Researcher: The target is a bacterial cysteine methyltransferase: MSREPSRKIKDKVLNAVNQIPYGNVVTYGMVGDHVGLIARTVGWIMASLNDEEMKKVPWHRVVGAGGTIPAIKYGFRGQVQIDRLIKEGFKQKNNRVIVEDKYYLW

The starting binder is a nanobody, numbered sequentially along its chain: QVQLVESGGGLVQAGGSLRLSCVVSGSIFSISDYGWYRQAPGKQRELVAAIFKGGTTYYVDSVKGRFTISKDNAKKTVYLQMNSLKPEDTADYFCNLQNFGGGRLNVWGQGTQVTVSS

Predicted starting complex, target first:
């Protein structure tokens, strides 16, 4: 049996992420609270996105607590995420983005 | 055992072109994501371009339109075509492999130097 999340669970996460508007972010925990998953499971789903899914949803708008970008230390995906957020009006400080009151609430 | 070997660096006049190569060992070539980074003296390493396993590419603004990342599955090689080179492109260039499957690989090459003279 595959350890990957079911398609139903993945679709719930992708649908929630797709609703995040330009210039806003949510945390992994906030997605989890919205769809009934723990933050770690949301993280695994986000890390598993293929190229078509990455084109369809604004995956870059899901950040760690306090605006952290966990993937930045391990390669280019985190840097791509930061670059996109900067273009959306966020400011960077070290390896995080400054969020202030730009959290989205469903 | 995954290894990345960069080549193609060298000295070139401003306005010139170079093509960097990153040869990847191992069976994971087609299922991995790749990036080219660069590091100039006294600066932090920065992403230049990325190619995801499905073929989608990304470029930082300073190289967009001048650099092209590509790959050849048969040769297990990732390329960076660098056109219209400027002195500010002078740096060590590094290939990076990421695979977020079960193993969570993050592998770097040793780099290749590019020097652009005015």
């Amino acid at each position: 049996m595959s350890r990957e999340p079911s398609r139903k669970i993945k679709d719930k996460v992708l649908n929630a992420v797709n609703q995040i508007p330009y210039g806003n972010v949510v945390t992994y925990g906030m997605v989890g609270d919205h769809v009934g998953l723990i933050a770690r499971t949301v993280g695994w789903i986000m890390a598993s996105l293929n190229d078509e899914e990455m084109k369809k949803v604004p995956w870059h708008r899901v950040v760690g607590a306090g605006g952290t970008i966990p993937a930045i230390k391990y390669g280019f995906r985190g840097q791509v995420q930061i670059d996109r957020l900067i273009k959306e009006g966020f400011k960077q400080k070290n390896n995080r983005v400054i969020v202030e009151d730009k959290y989205y609430l469903w | 055992q995954v290894q990345l070997v960069e080549s193609g660096g060298g000295l070139v006049q401003a306005g010139g072109s170079l093509r960097l190569s990153c040869v990847v060992s191992g069976s994971i070539f087609s299922i991995s994501d790749y990036g080219w980074y660069r590091q100039a003296p006294g600066k932090q390493r920065e992403l230049v371009a990325a190619i995801f396993k499905g073929g989608t590419t990304y470029y930082v603004d300073s190289v967009k339109g001048r650099f092209t990342i590509s790959k050849d599955n048969a040769k297990k090689t990732v390329y960076l075509q660098m056109n219209s080179l400027k002195p500010e492109d002078t740096a060590d260039y590094f290939c990076n492999l990421q695979n977020f499957g079960g193993g969570r690989l993050n592998v770097w090459g040793q780099g290749t130097q590019v020097t652009v003279s005015s």

Modeller: All structures and binding effects here are computed, not measured in a laboratory.

Researcher: The first trial swaps the binder's Asn96 to Gly and Asn106 to His, in CDR3. They graze target Phe76 and Lys73, respectively. True or false: predicted binding changes very little.

Modeller: False; it deteriorates, and the starting design remains the incumbent. No reliable pose emerges. Glycine may loosen the loop, but neither swap is tested alone.

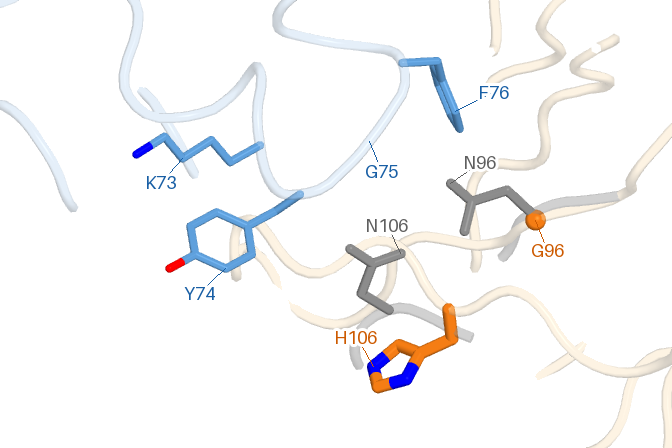
Asn96 to Gly and Asn106 to His, overlaid on the earlier pose near target Lys73 and Phe76, with old side chains gray, new ones orange and target residues blue. The close-ups each come from a single predicted structure, whose polar contacts are dashed; some don't hold up in repeat predictions, and the text doesn't count them.

Researcher: Next are Asp33 to Glu in CDR1 and Tyr58 to Phe in CDR2. Asp33 touches target Phe76, forms a salt bridge with Arg77 and lies near the like-charged Asp51. Tyr58 rests on target Val80 and Asp83, hydrogen-bonding to the latter. Does predicted binding go down?

Modeller: No, it goes up, and both swaps enter the incumbent. Glu33 keeps the Phe76 contact but loses both charge interactions, while Phe58 keeps its packing without the hydrogen bond. Relieved repulsion may help, though the credit cannot be divided.

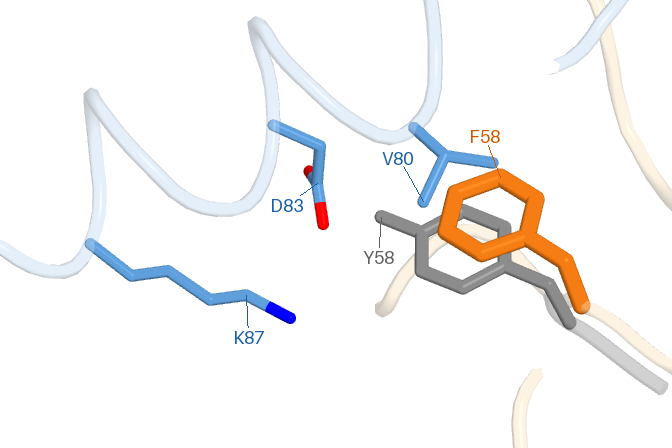
Tyr58 to Phe beside target Val80, Asp83 and Lys87.

Researcher: The binder's Thr56, in CDR2, hydrogen-bonds to target Asp51 and lies against Lys55. Your verdict on Thr56 to Arg: tighter, looser or the same?

Modeller: Looser, by prediction, with no dependable pose. Arginine probably cannot reproduce the short hydroxyl's bond, and it brings positive charge near Lys55.

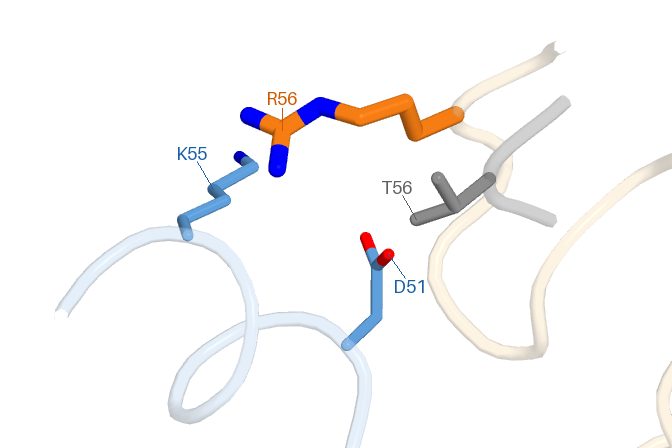
Thr56 to Arg beside target Asp51 and Lys55.

Researcher: In CDR2, Phe52 contacts target Met54 and Arg77, and Phe58 covers target Val80 and Asp83. Are Phe52 to Tyr and Phe58 to Ala together likely to hurt?

Modeller: Yes, predicted binding falls sharply and the pose is uncertain. Alanine removes an aromatic surface, and tyrosine may bury a hydroxyl poorly; either could be responsible.

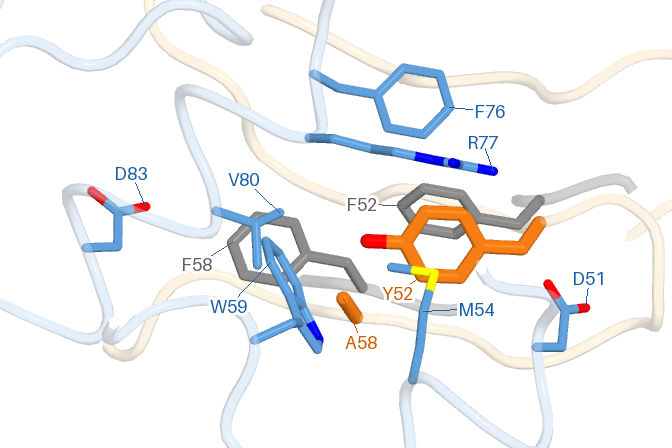
Phe52 to Tyr and Phe58 to Ala among target Met54, Arg77, Val80 and Asp83.

Researcher: Gln98, in CDR3, lies against target Gly75 and Phe76. Is Gln98 to Val expected to increase affinity?

Modeller: Yes, an increase is expected, and Val98 joins the incumbent. It touches target Phe76, as the binder's Phe52 now does too, while binder Asn96 loses that contact. A compact side chain may let the ring settle better.

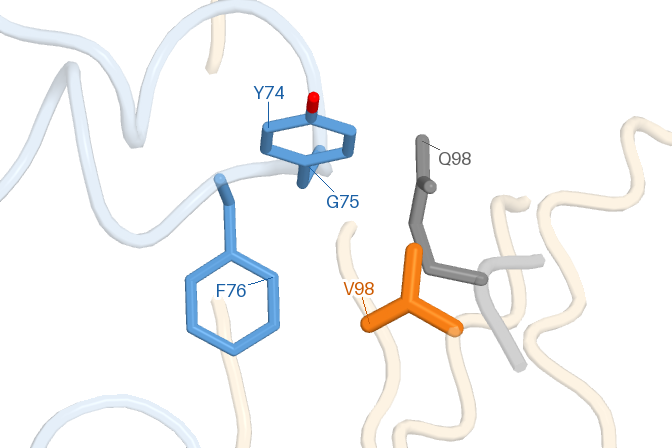
Gln98 to Val beside target Tyr74, Gly75 and Phe76.

Researcher: The backbone of Gly54, in CDR2, hydrogen-bonds to target Asp51. Does Gly54 to Asn represent an improvement?

Modeller: No, a large predicted regression, without a trustworthy pose. This turn may need glycine's flexibility or small size to approach Asp51.

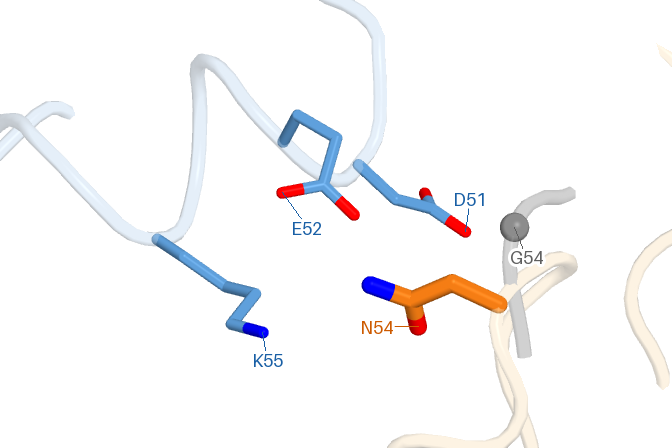
Gly54 to Asn near target Asp51, Glu52 and Lys55.

Researcher: Phe58 still covers target Val80 and Asp83. True or false: Phe58 to Trp changes predicted binding very little.

Modeller: True, so Phe58 stays. Tryptophan keeps the packing and adds a hydrogen bond to Asp83, which suggests that aromatic cover matters more here than that bond.

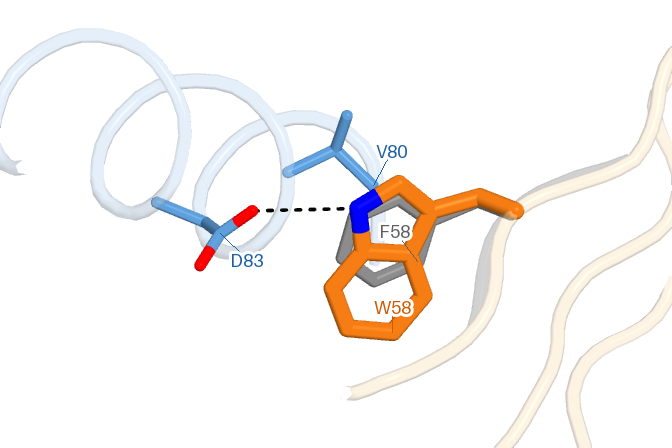
Phe58 to Trp beside target Val80 and Asp83.

Researcher: Phe52 now touches target Met54, Phe76 and Arg77. After Phe52 to Trp, does predicted binding go down?

Modeller: No, it rises, and Trp52 is carried forward. It retains those partners and also reaches target Asp51 and Val80, so the larger ring probably fills the space between the helices more fully.

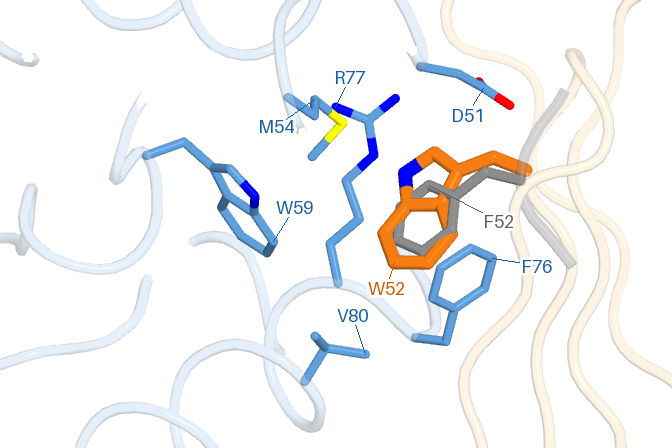
Phe52 to Trp among target Asp51, Met54, Trp59, Phe76, Arg77 and Val80.

Researcher: The binder's Ile51, in CDR2, only brushes target Phe76. Ile51 to Trp: tighter, looser or the same?

Modeller: Much looser in the prediction, with no convincing pose. This position usually points into a nanobody's core, where tryptophan could distort the loop.

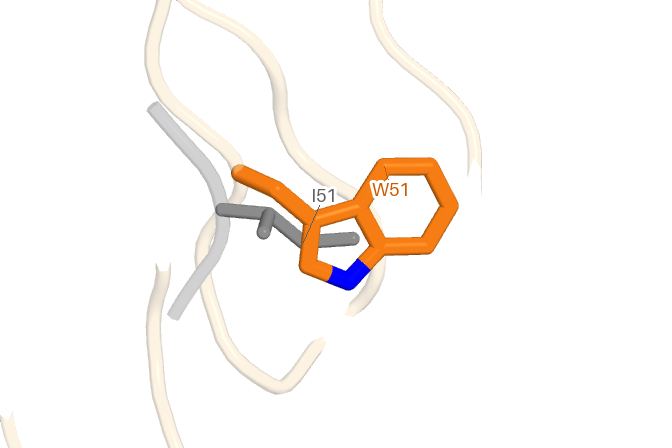
Ile51 to Trp, with no target residue close enough to be drawn.

Researcher: Ile31, in CDR1, has no lasting target contact, while Phe100, in CDR3, lies against target Ala47, Tyr74 and Arg77. Are Ile31 to Thr and Phe100 to Arg likely to hurt?

Modeller: No, they are predicted to help, and both enter the incumbent. Thr31 makes no lasting contact either. Arg100 lies along target Tyr74 and Arg77, despite the like charge, and hydrogen-bonds to Tyr74's backbone. The backbones of binder Asn99 and Arg104 gain bonds to Tyr74, and that of binder Leu47 to target Gln79. Better anchoring of CDR3 is plausible, but neither swap is isolated.

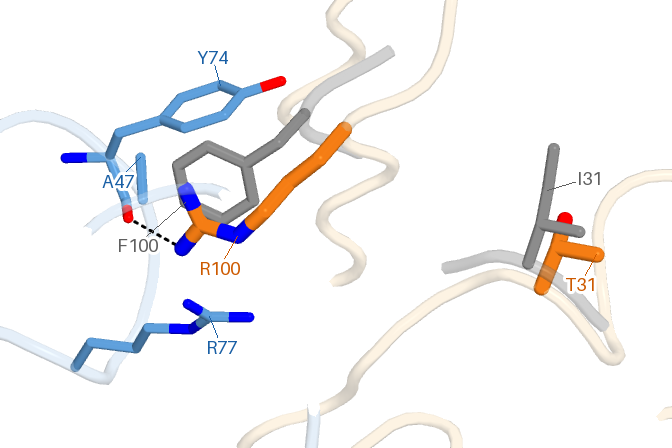
Ile31 to Thr and Phe100 to Arg, with target Ala47, Tyr74 and Arg77.

Researcher: Gly102, in CDR3, makes no consistent target contact. Is Gly102 to Arg expected to increase affinity?

Modeller: No; little change is expected, and the incumbent stands. Arginine finds no steady partner, probably remaining in solvent.

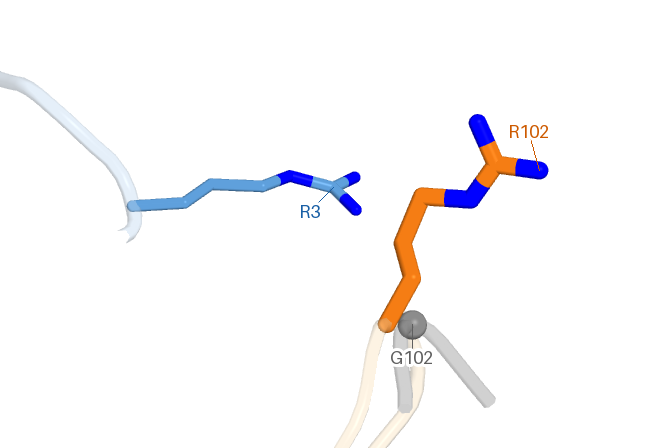
Gly102 to Arg near target Arg3.

Researcher: Val98 now sits against target Tyr74 and Gly75. Is Val98 to Thr an improvement?

Modeller: No; predicted binding is neither better nor worse, so Val98 stays. Threonine keeps the same partners, suggesting that a small branched shape matters more than polarity.

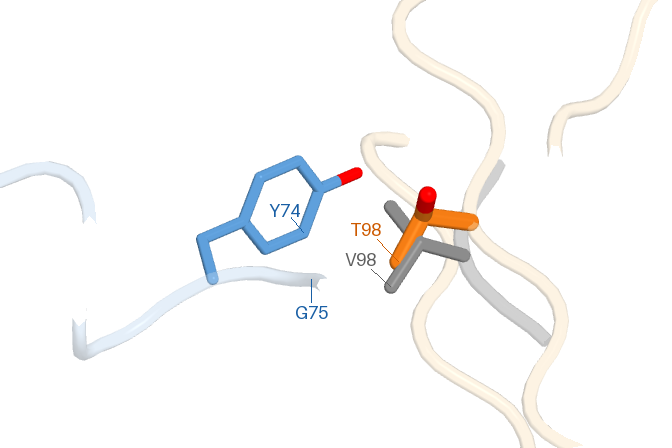
Val98 to Thr beside target Tyr74 and Gly75.

Researcher: Asn106, in CDR3, leans on target Tyr74. True or false: Asn106 to Met changes predicted binding very little.

Modeller: True, and the swap is dropped. Methionine leans on Tyr74 too, so this contact apparently does not require an amide.

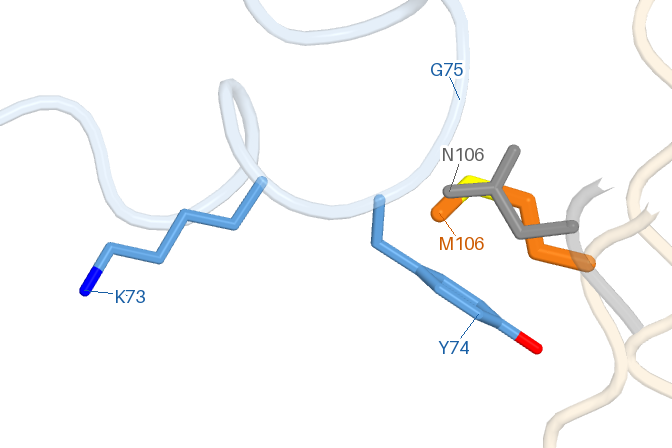
Asn106 to Met near target Lys73, Tyr74 and Gly75.

Researcher: In the incumbent, Glu33 touches target Phe76 and forms a salt bridge with Arg77. Arg100 contacts target Tyr74 and Arg77, bonding to Tyr74's backbone. After Glu33 to Lys and Arg100 to Ser, does predicted binding go down?

Modeller: Yes, steeply, and no reliable pose remains. Lysine would repel Arg77, and serine is probably too short to replace arginine's contacts. Their shares of the loss are unknown.

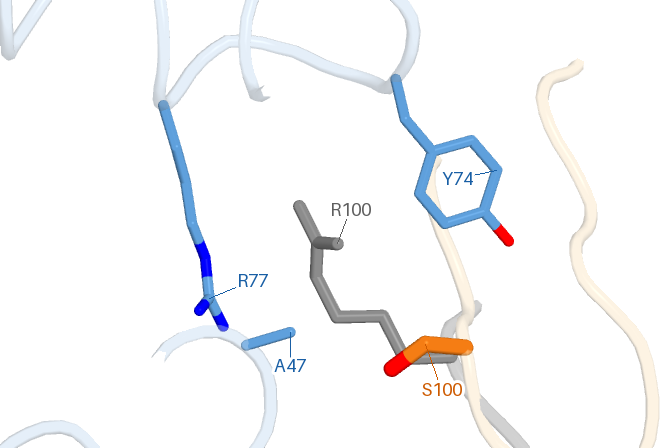
Arg100 to Ser, overlaid on the earlier pose near target Ala47, Tyr74 and Arg77.

Researcher: Trp52 spans target Asp51, Met54, Phe76, Arg77 and Val80. Your verdict on Trp52 to Thr?

Modeller: Looser, as modelled, so Trp52 stays. Threonine hydrogen-bonds to Asp51 but gives up the other partners, and binder Gly54 loses its bond to target Asp51. A small polar group apparently cannot replace the broad ring.

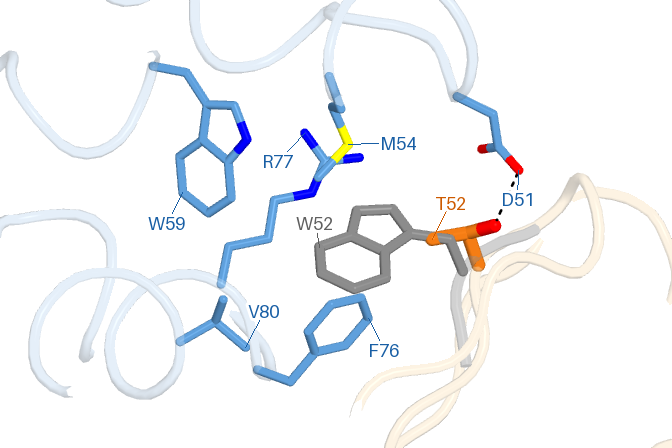
Trp52 to Thr among target Asp51, Met54, Phe76, Arg77 and Val80.

Researcher: Leu105, in CDR3, hydrogen-bonds through its backbone to target Tyr74. Is Leu105 to Lys likely to hurt?

Modeller: No, predicted binding stays about level, and the incumbent is unchanged. The bond survives, presumably because it does not involve the binder's side chain.

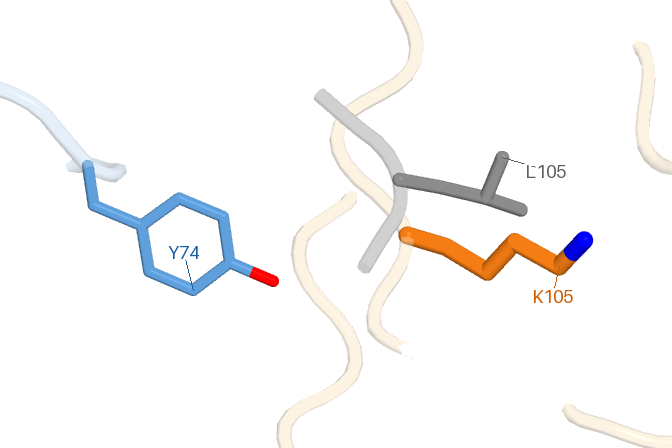
Leu105 to Lys beside target Tyr74.

Researcher: Lys53, in CDR2, skims target Asp51, and Val98 rests on target Tyr74 and Gly75. Are Lys53 to Ser and Val98 to Thr expected to increase affinity?

Modeller: No; little change is expected, and neither is kept. Ser53 also skims Asp51, and Thr98 retains Gly75. Binder Arg100 trades target Tyr74 for Asn50, while binder Gly101 gains a backbone bond to target Ala47, so gains and losses may cancel.

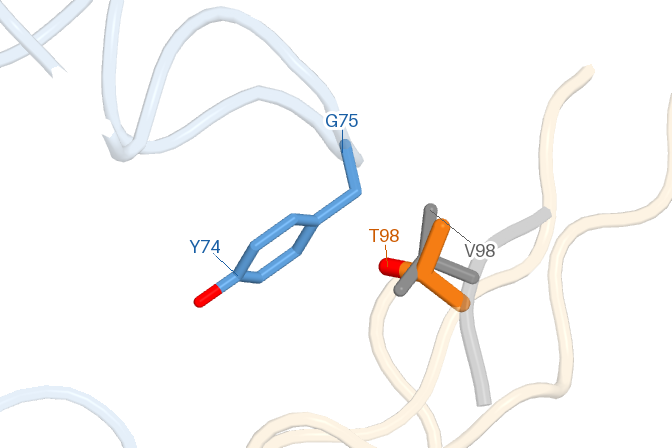
Val98 to Thr beside target Tyr74 and Gly75.

Researcher: Which design is best overall?

Modeller: The incumbent, carrying Ile31 to Thr, Asp33 to Glu, Phe52 to Trp, Tyr58 to Phe, Gln98 to Val and Phe100 to Arg. It has a confidently modelled interface and is predicted to bind far better than the start.

Its sequence is: QVQLVESGGGLVQAGGSLRLSCVVSGSIFSTSEYGWYRQAPGKQRELVAAIWKGGTTFYVDSVKGRFTISKDNAKKTVYLQMNSLKPEDTADYFCNLVNRGGGRLNVWGQGTQVTVSS

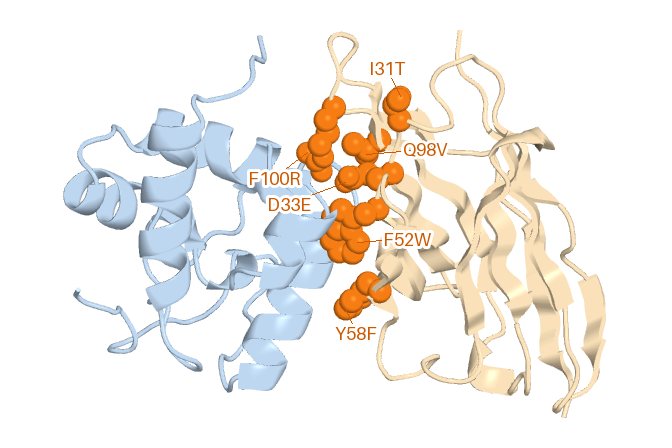
The final complex, with the target pale blue, the binder pale orange and changed side chains as orange spheres.

Researcher: What does this target want from a binder?

Modeller: The predictions favor enclosing target Phe76 with binder Glu33, Tyr37, Leu47, Ala50 and Trp52. Binder position 52 does best with tryptophan's broad ring, and 58 suits an aromatic over target Val80 and Asp83. Binder Gly54, Gly55 and Thr56 form a compact turn that hydrogen-bonds to target Asp51, while the acidic Glu33 and Asp61 pair with target Arg77 and Lys87, respectively.

In CDR3, they favor a small branched residue at 98 and hydrogen bonds to target Tyr74, from Arg100 and the surrounding backbone. Binder positions 53, 102, 105 and 106 each tolerate a replacement without predicted gain.

Avoid added bulk at binder positions 51, 54 and 56, and a small residue at 52. On the weaker evidence of paired swaps, also be wary of positive charge at 33 and of trimming 58, 96 or 100.